# Mutating a minibinder against the ascorbate-specific PTS EIIA component

The target was the ascorbate-specific EIIA component of the bacterial phosphotransferase system (PTS). Its binding site spanned helices and loops, mixing hydrophobic side chains with histidines and acidic residues.

Target sequence: MLTYFWEQELIHYPDKEPVSWQEAIQESCLILLQKHIIDQSYVDEIIQCVETFGPYIIIAPEVAMPHSSEESAGVFGTAISFTKFKQAVTFAGDQEAKTATLFFTLAAQNPAEHLENIQQLMDLLMTDGVIADLLETNTPMDFKEVMEKYQL

Starting minibinder, 67 residues: NKEQEREIEKLLIELRIAIHDLKNFTPDNNDETRRFYREEIAELIEELKELAGEDEVKEYIEEILKQ

In silico complex, binder last:
């Protein structure tokens, strides 16, 4: 799956730290916006869902998976993008604060493609050492070194 | 063992996501999508039972439903 991000140019390392989790979600969607896989209405919908339901997008320590409904009018293709911030992003919620540094933004046009993307992402994240190594990356070339190490 | 523990963790994350998406993103009148998520949830529960046992899975589900 790391090869997918590399070959499809779906890797983003923002230079600027977001001032809020809303800005972090916006930035984590940048690559998919630029590729016209989503539009701004999908980004706004994700932000509204996090405000409504709390930070459901945080799926594991250090890992967020921004997504909303696959029936969203703002999704025009199926893809996953990778974004790594320099510092952890804090989400306010109904309970204790949650943080994430790795953002895997999901866009899918139907439930079957959505679940397949989640399953492949979970296989990646459960690979021993991958999260720790990705957290140490700062550039696409660092990402490539991790990709070659795991041959994923 | 460690490999089973990772598989249980993976399945629990997938289950949490599927339950959330069914509850919050799937309209009641979309029978096809609701059935799809229910089937996915059932499969995840059966896989968890095979790895962790029925009593532990009941505890996992109760914790997920509290959220």
């Amino acid at each position: 799956m790391l090869t997918y991000f590399w070959e499809q140019e779906l890797i983003h390392y923002p230079d600027k730290e977001p001032v809020s989790w809303q800005e972090a979600i916006q930035e984590s969607c940048l690559i998919l916006l630029q590729k016209h896989i989503i539009d701004q209405s999908y980004v706004d919908e994700i932000i509204q869902c996090v405000e409504t339901f709390g930070p459901y997008i945080i799926i594991a320590p250090e890992v967020a998976m921004p997504h909303s409904s696959e029936e969203s009018a703002g999704v025009f293709g199926t893809a996953i993008s990778f974004t790594k911030f320099k510092q952890a992003v804090t989400f306010a919620g109904d309970q204790e604060a949650k943080t994430a540094t790795l953002f895997f933004t999901l866009a899918a046009q139907n439930p079957a493609e959505h679940l397949e993307n989640i399953q492949q992402l979970m296989d990646l994240l459960m690979t021993d050492g991958v999260i720790a190594d990705l957290l140490e990356t700062n550039t696409p070339m660092d990402f490539k070194e991790v990709m070659e190490k795991y041959q994923l | 063992n460690k490999e089973q523990e990772r598989e249980i963790e993976k399945l629990l994350i997938e289950l949490r996501i599927a339950i959330h998406d069914l509850k919050n993103f799937t309209p009641d009148n979309n029978d096809e999508t609701r059935r799809f998520y229910r089937e996915e949830i059932a499969e995840l529960i059966e896989e968890l039972k095979e790895l962790a046992g029925e009593d532990e899975v009941k505890e996992y589900i109760e914790e997920i439903l509290k959220q």

The binder's first helix ran from target M126 and M122, past H67 and H114, to F53 and Y56. The following loop met target S68, S69 and E71, and the second helix covered P111 and L115. All structures and effects on binding described here were computed, and none was measured.

## Design 1: D21N

Binder D21, in the first helix, hydrogen-bonded to target H67 and H114. All told, the D21N variant was predicted to bind more weakly than the start. Asparagine kept only the H114 bond, although binder H20 gained contact with target F53. The carboxylate probably suited the histidine pair better than a neutral amide did.

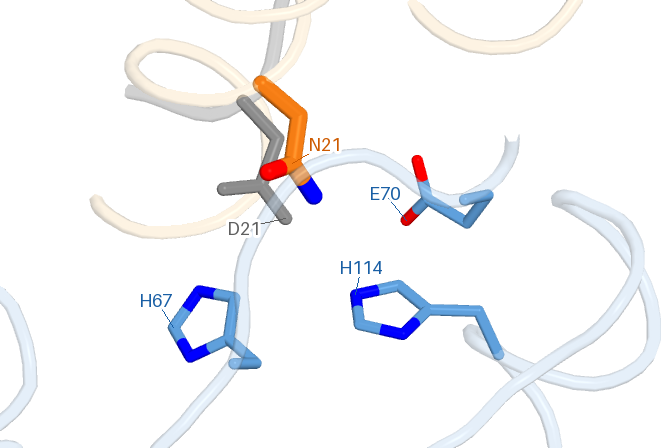
D21N beside target H67, E70 and H114, with the old side chain gray, the new one orange and target residues blue. Throughout, dashed lines are the polar contacts of just the one model drawn; the text counts only contacts that most of the models share.

## Design 2: R6M

Binder R6, early in the first helix, grazed target M126 and D128. The R6M mutant was expected to bind about as well as the start, which remained the current lead. Methionine rested against M126, but that contact at the interface's edge apparently added little.

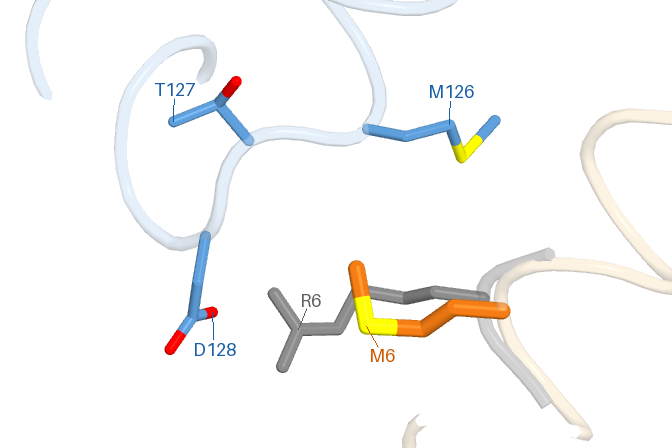
R6M near target M126, T127 and D128.

## Design 3: I13E

Binder I13, in the first helix, lay against target M122. With I13E, predicted binding deteriorated sharply. The variant could not be placed reliably, so its contacts were unknown. Burying a charge against methionine was the likely cost.

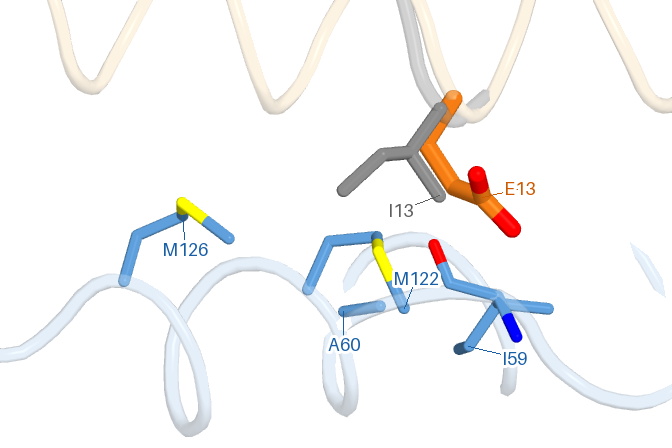
I13E overlaid on the earlier pose, with target I59, A60, M122 and M126.

## Design 4: R6Y

Tyrosine replaced binder R6, which only brushed target M126 and D128. Overall, the variant bound more weakly than the current lead in the prediction. Y6 hydrogen-bonded to D128, so the contacts did not explain the decline; a rigid ring may have fitted less easily than flexible arginine or methionine.

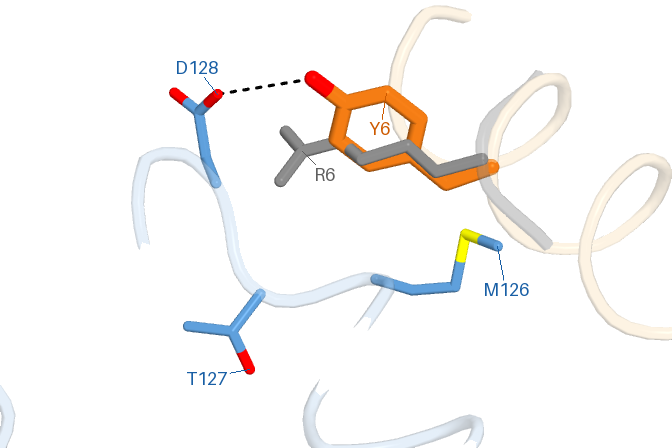
R6Y near target M126, T127 and D128.

## Design 5: F25N

Binder F25, in the loop, touched target C49, F53, Y56, S68 and S69. The F25N mutant was expected to match the current lead and was not kept. Asparagine stayed against both serines, hydrogen-bonding to the S68 backbone and, through its own backbone, to S69. Binder H20 also reached target F53. These gains plausibly offset the lost aromatic packing.

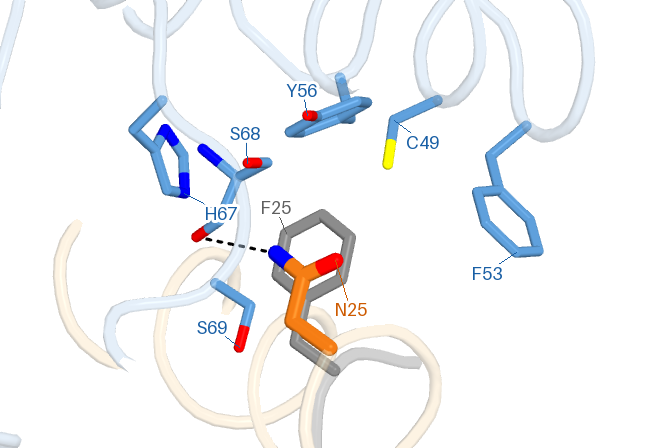
F25N among target C49, F53, Y56, H67, S68 and S69.

## Design 6: E40R

Binder E40, in the second helix, leaned on target L115. With E40R, predicted binding improved, and this became the current lead. Arginine kept L115 and reached target Q119, which binder E14 now also touched. A longer, positive side chain may have suited this spot on an otherwise acidic binder.

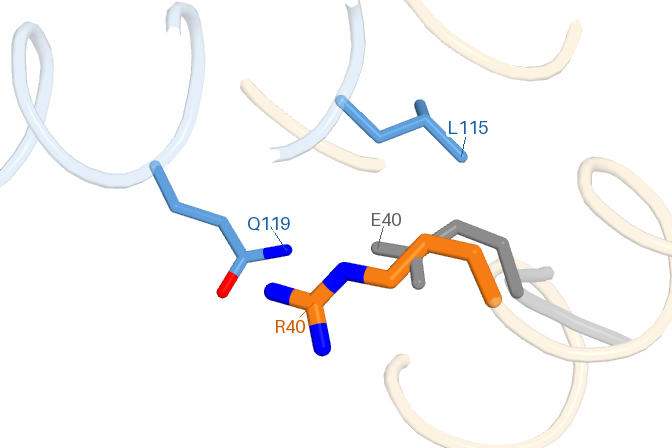
E40R beside target L115 and Q119.

## Design 7: H20F and F36A

Binder H20, in the first helix, touched target Y56, while F36, in the second, covered target P111, A112 and L115. All told, the H20F and F36A variant was predicted to bind more strongly, and both mutations were carried forward.

F20 met both F53 and Y56 of the target, whereas A36 kept only P111. Binder Y37 gained target P111, and binder R40 lost target Q119. Better aromatic packing or relief of crowding could have helped, but neither mutation was tested alone.

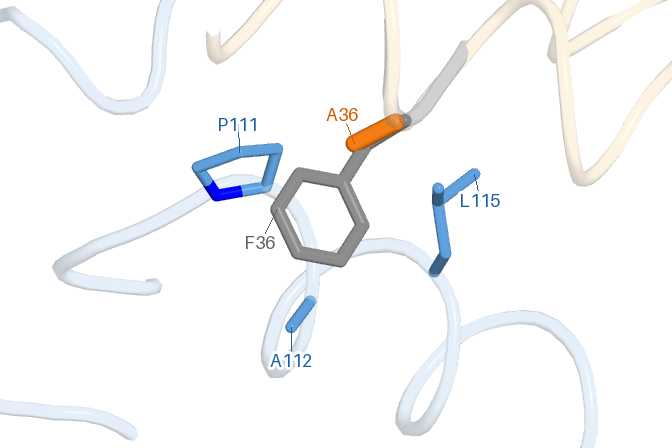
F36A beside target P111, A112 and L115.

## Design 8: T33M

In the current lead, T33 of the second helix hydrogen-bonded to target E71 and touched P111. The T33M mutant was expected to bind more avidly and was adopted. Methionine gave up the hydrogen bond but lay along target E70, E71 and P111. Its flexible chain probably filled this space better than short threonine.

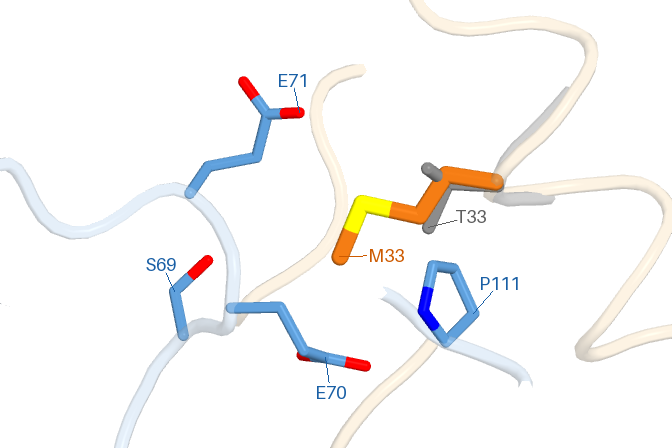
T33M among target S69, E70, E71 and P111.

## Design 9: N24E

Binder N24, at the end of the first helix, rested on target F53. With N24E, predicted binding persisted essentially unchanged, and N24 stayed. Glutamate made the same contact, suggesting that its charge could remain in solvent.

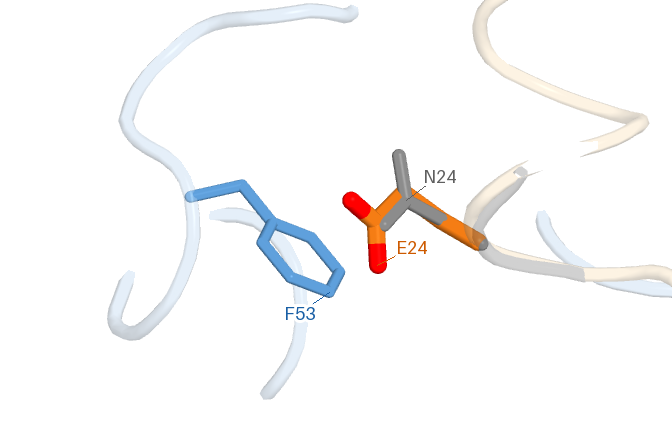
N24E beside target F53.

## Design 10: E14R

Binder E14, in the first helix, contacted target Q119 and M122. On balance, the E14R variant was modelled as binding no differently and was set aside. Arginine kept both contacts and hydrogen-bonded to Q119, while binder R16 bonded to the backbone of target I59. Such bonds compete with water, which may explain the lack of benefit.

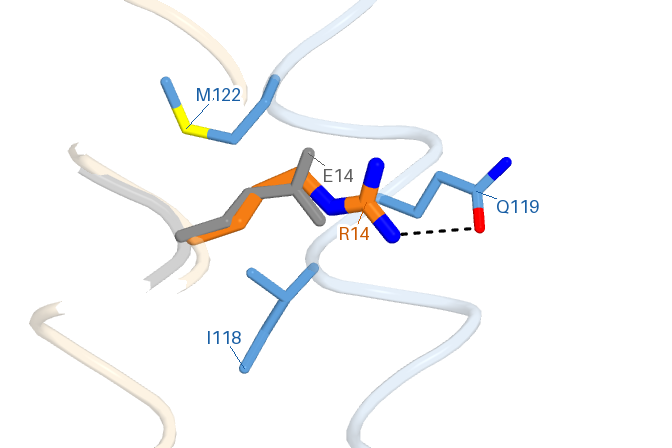
E14R near target I118, Q119 and M122.

## Design 11: D21L

Leucine replaced binder D21, the hydrogen-bond partner of target H67 and H114. The mutant was expected to bind far less avidly than the current lead. No dependable bound arrangement emerged. Leucine's side chain cannot hydrogen-bond, so it probably left both histidines unsatisfied, where asparagine had still served one.

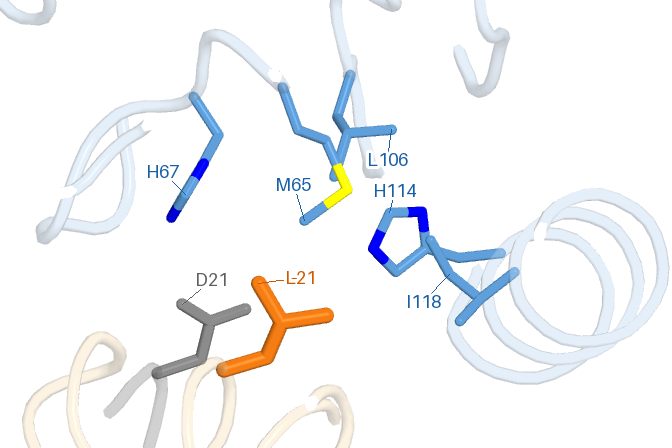
D21L among target M65, H67, L106, H114 and I118.

## Design 12: M33W

Binder M33 lay along target E70, E71 and P111. With M33W, predicted binding deteriorated, so methionine stayed. Tryptophan touched target E70, Q109, N110, P111 and H114, but binder D21 lost its H114 bond and sat near the like charge of E70.

Elsewhere, binder I17 traded target I118 for M122, binder Y37 lost P111, and binder F25 gained a backbone-to-backbone bond with E70. The bulky ring seemed to win its contacts by disturbing the polar centre of the interface.

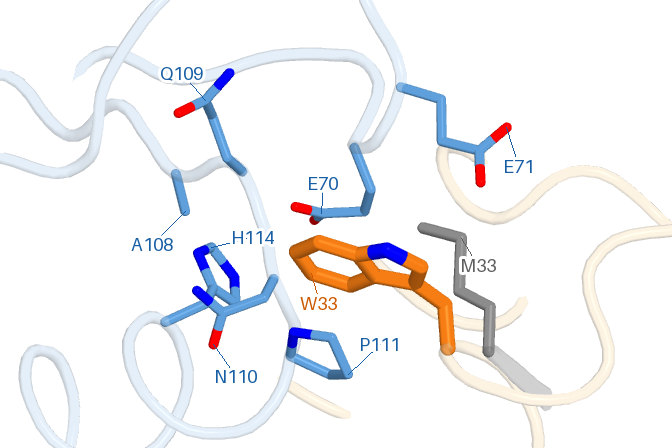
M33W among target E70, E71, Q109, N110, P111 and H114.

## Design 13: I13K

Lysine replaced binder I13, which sat against target M122. All told, the variant was predicted to bind much more weakly than the current lead. Its position on the target was uncertain. Since both charges fared badly here, the likely requirement was a nonpolar side chain.

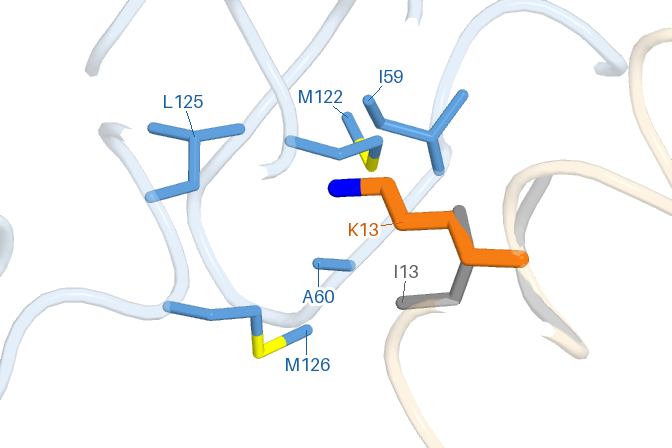
I13K overlaid on the earlier pose, with target I59, A60, M122, L125 and M126.

## Design 14: N24W

Tryptophan replaced binder N24 next to target F53. The mutant was expected to bind much as the current lead did and was not retained. The large ring still touched only F53. Together with N24E, this suggested a tolerant rim position with little to gain.

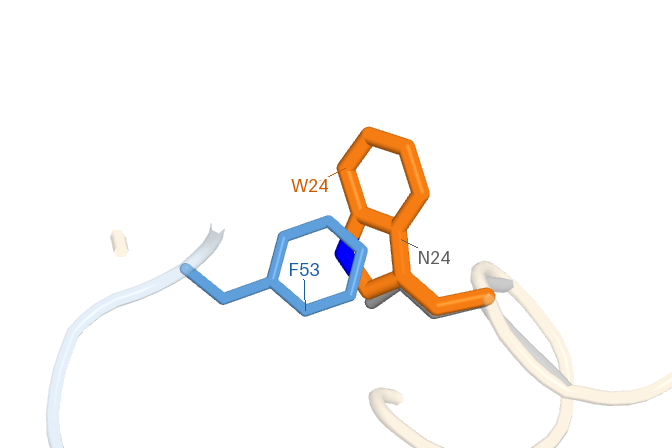
N24W beside target F53.

## Design 15: I17F and D21P

In the binder's first helix, I17 nestled among target I59, M65 and I118, and D21 bonded to target H67 and H114. With I17F and D21P together, predicted binding fell steeply, and neither was kept. No trustworthy complex was obtained. Proline removed the carboxylate and may have distorted the helix, while phenylalanine may have been too large; their effects could not be separated.

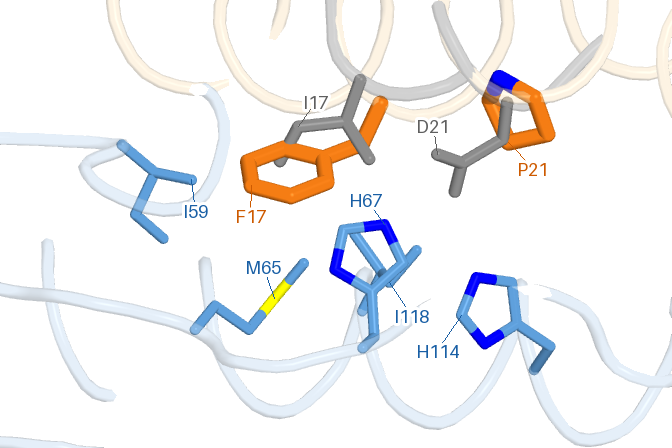
I17F and D21P overlaid on the earlier pose, with target I59, M65, H67, H114 and I118.

## Design 16: K10F

Binder K10, in the first helix, touched target M122 and M126 and formed a salt bridge with D123. Overall, the K10F variant was predicted to bind more strongly and became the current lead. Phenylalanine settled against target L125 and M126, and covering this hydrophobic patch apparently outweighed the salt bridge.

Its neighbours adjusted too. Binder R6 hydrogen-bonded to the L125 backbone, binder E7 took over from E9 against M126, and binder I13 reached target I59.

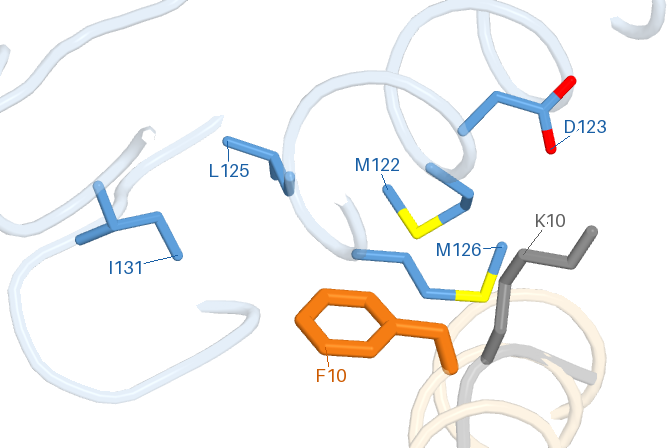
K10F among target M122, D123, L125, M126 and I131.

## Design 17: R40K

Binder R40 rested on target L115. The R40K mutant was expected to bind about as well as the current lead, so arginine stayed. Lysine kept L115 and hydrogen-bonded to target Q119. Either long, positive side chain seemed adequate.

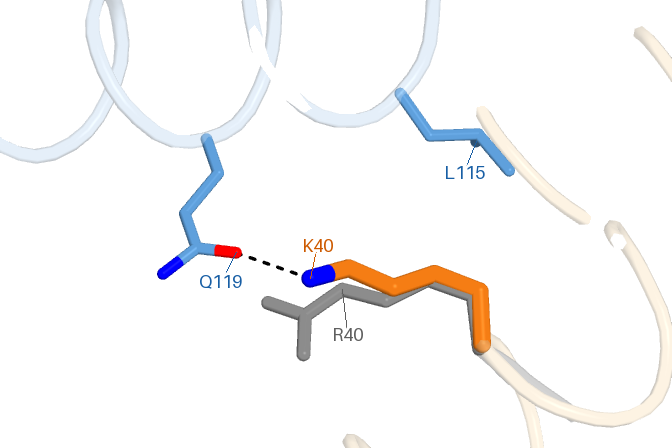
R40K beside target L115 and Q119.

## Design 18: F10W

Binder F10 covered target L125 and M126. With F10W, predicted binding held steady, and phenylalanine was retained. Tryptophan additionally reached target A60, M122 and I131, while binder I13 lost M122 and binder I17 gained it. Binder R6 exchanged its L125 backbone bond for a salt bridge with target D128. The gains and losses probably cancelled.

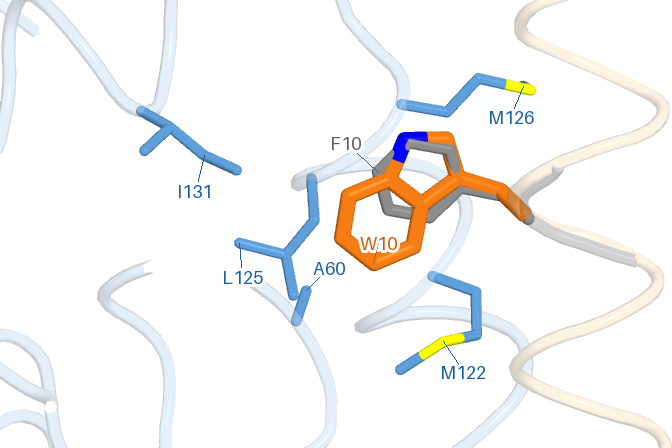
F10W among target A60, M122, L125, M126 and I131.

## Final design: K10F, H20F, T33M, F36A and E40R

The best design overall was design 16, which carried these five mutations. It was predicted to bind far better than the start, with a confidently modelled interface.

Final sequence: NKEQEREIEFLLIELRIAIFDLKNFTPDNNDEMRRAYRERIAELIEELKELAGEDEVKEYIEEILKQ

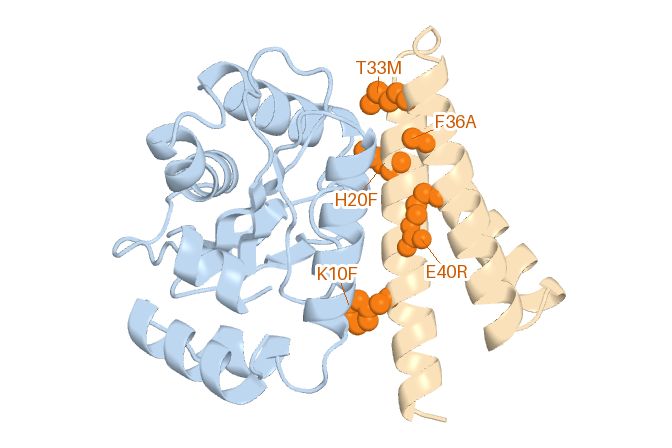
The whole final complex, with the target pale blue, the binder pale orange and side chains that differ from the start as orange spheres.

## What the target wanted from a binder

The predictions favored aspartate at binder position 21, facing target H67 and H114, and a nonpolar side chain at 13, against target I59 and M122. Between them, binder I17 occupied a hydrophobic patch, though it was never varied alone.

Around that core, they favored an aromatic residue at binder position 10 for target L125 and M126, methionine at 33 beside target P111, and arginine or lysine at 40 over target L115. Phenylalanine at 20 and alanine at 36 were supported only as a pair. Binder positions 14, 24 and 25 tolerated the substitutions tried.

The predictions disfavored charge at 13, loss of the carboxylate at 21, tyrosine at 6 and tryptophan at 33. Extra hydrogen bonds or a wider footprint did not by themselves ensure stronger predicted binding.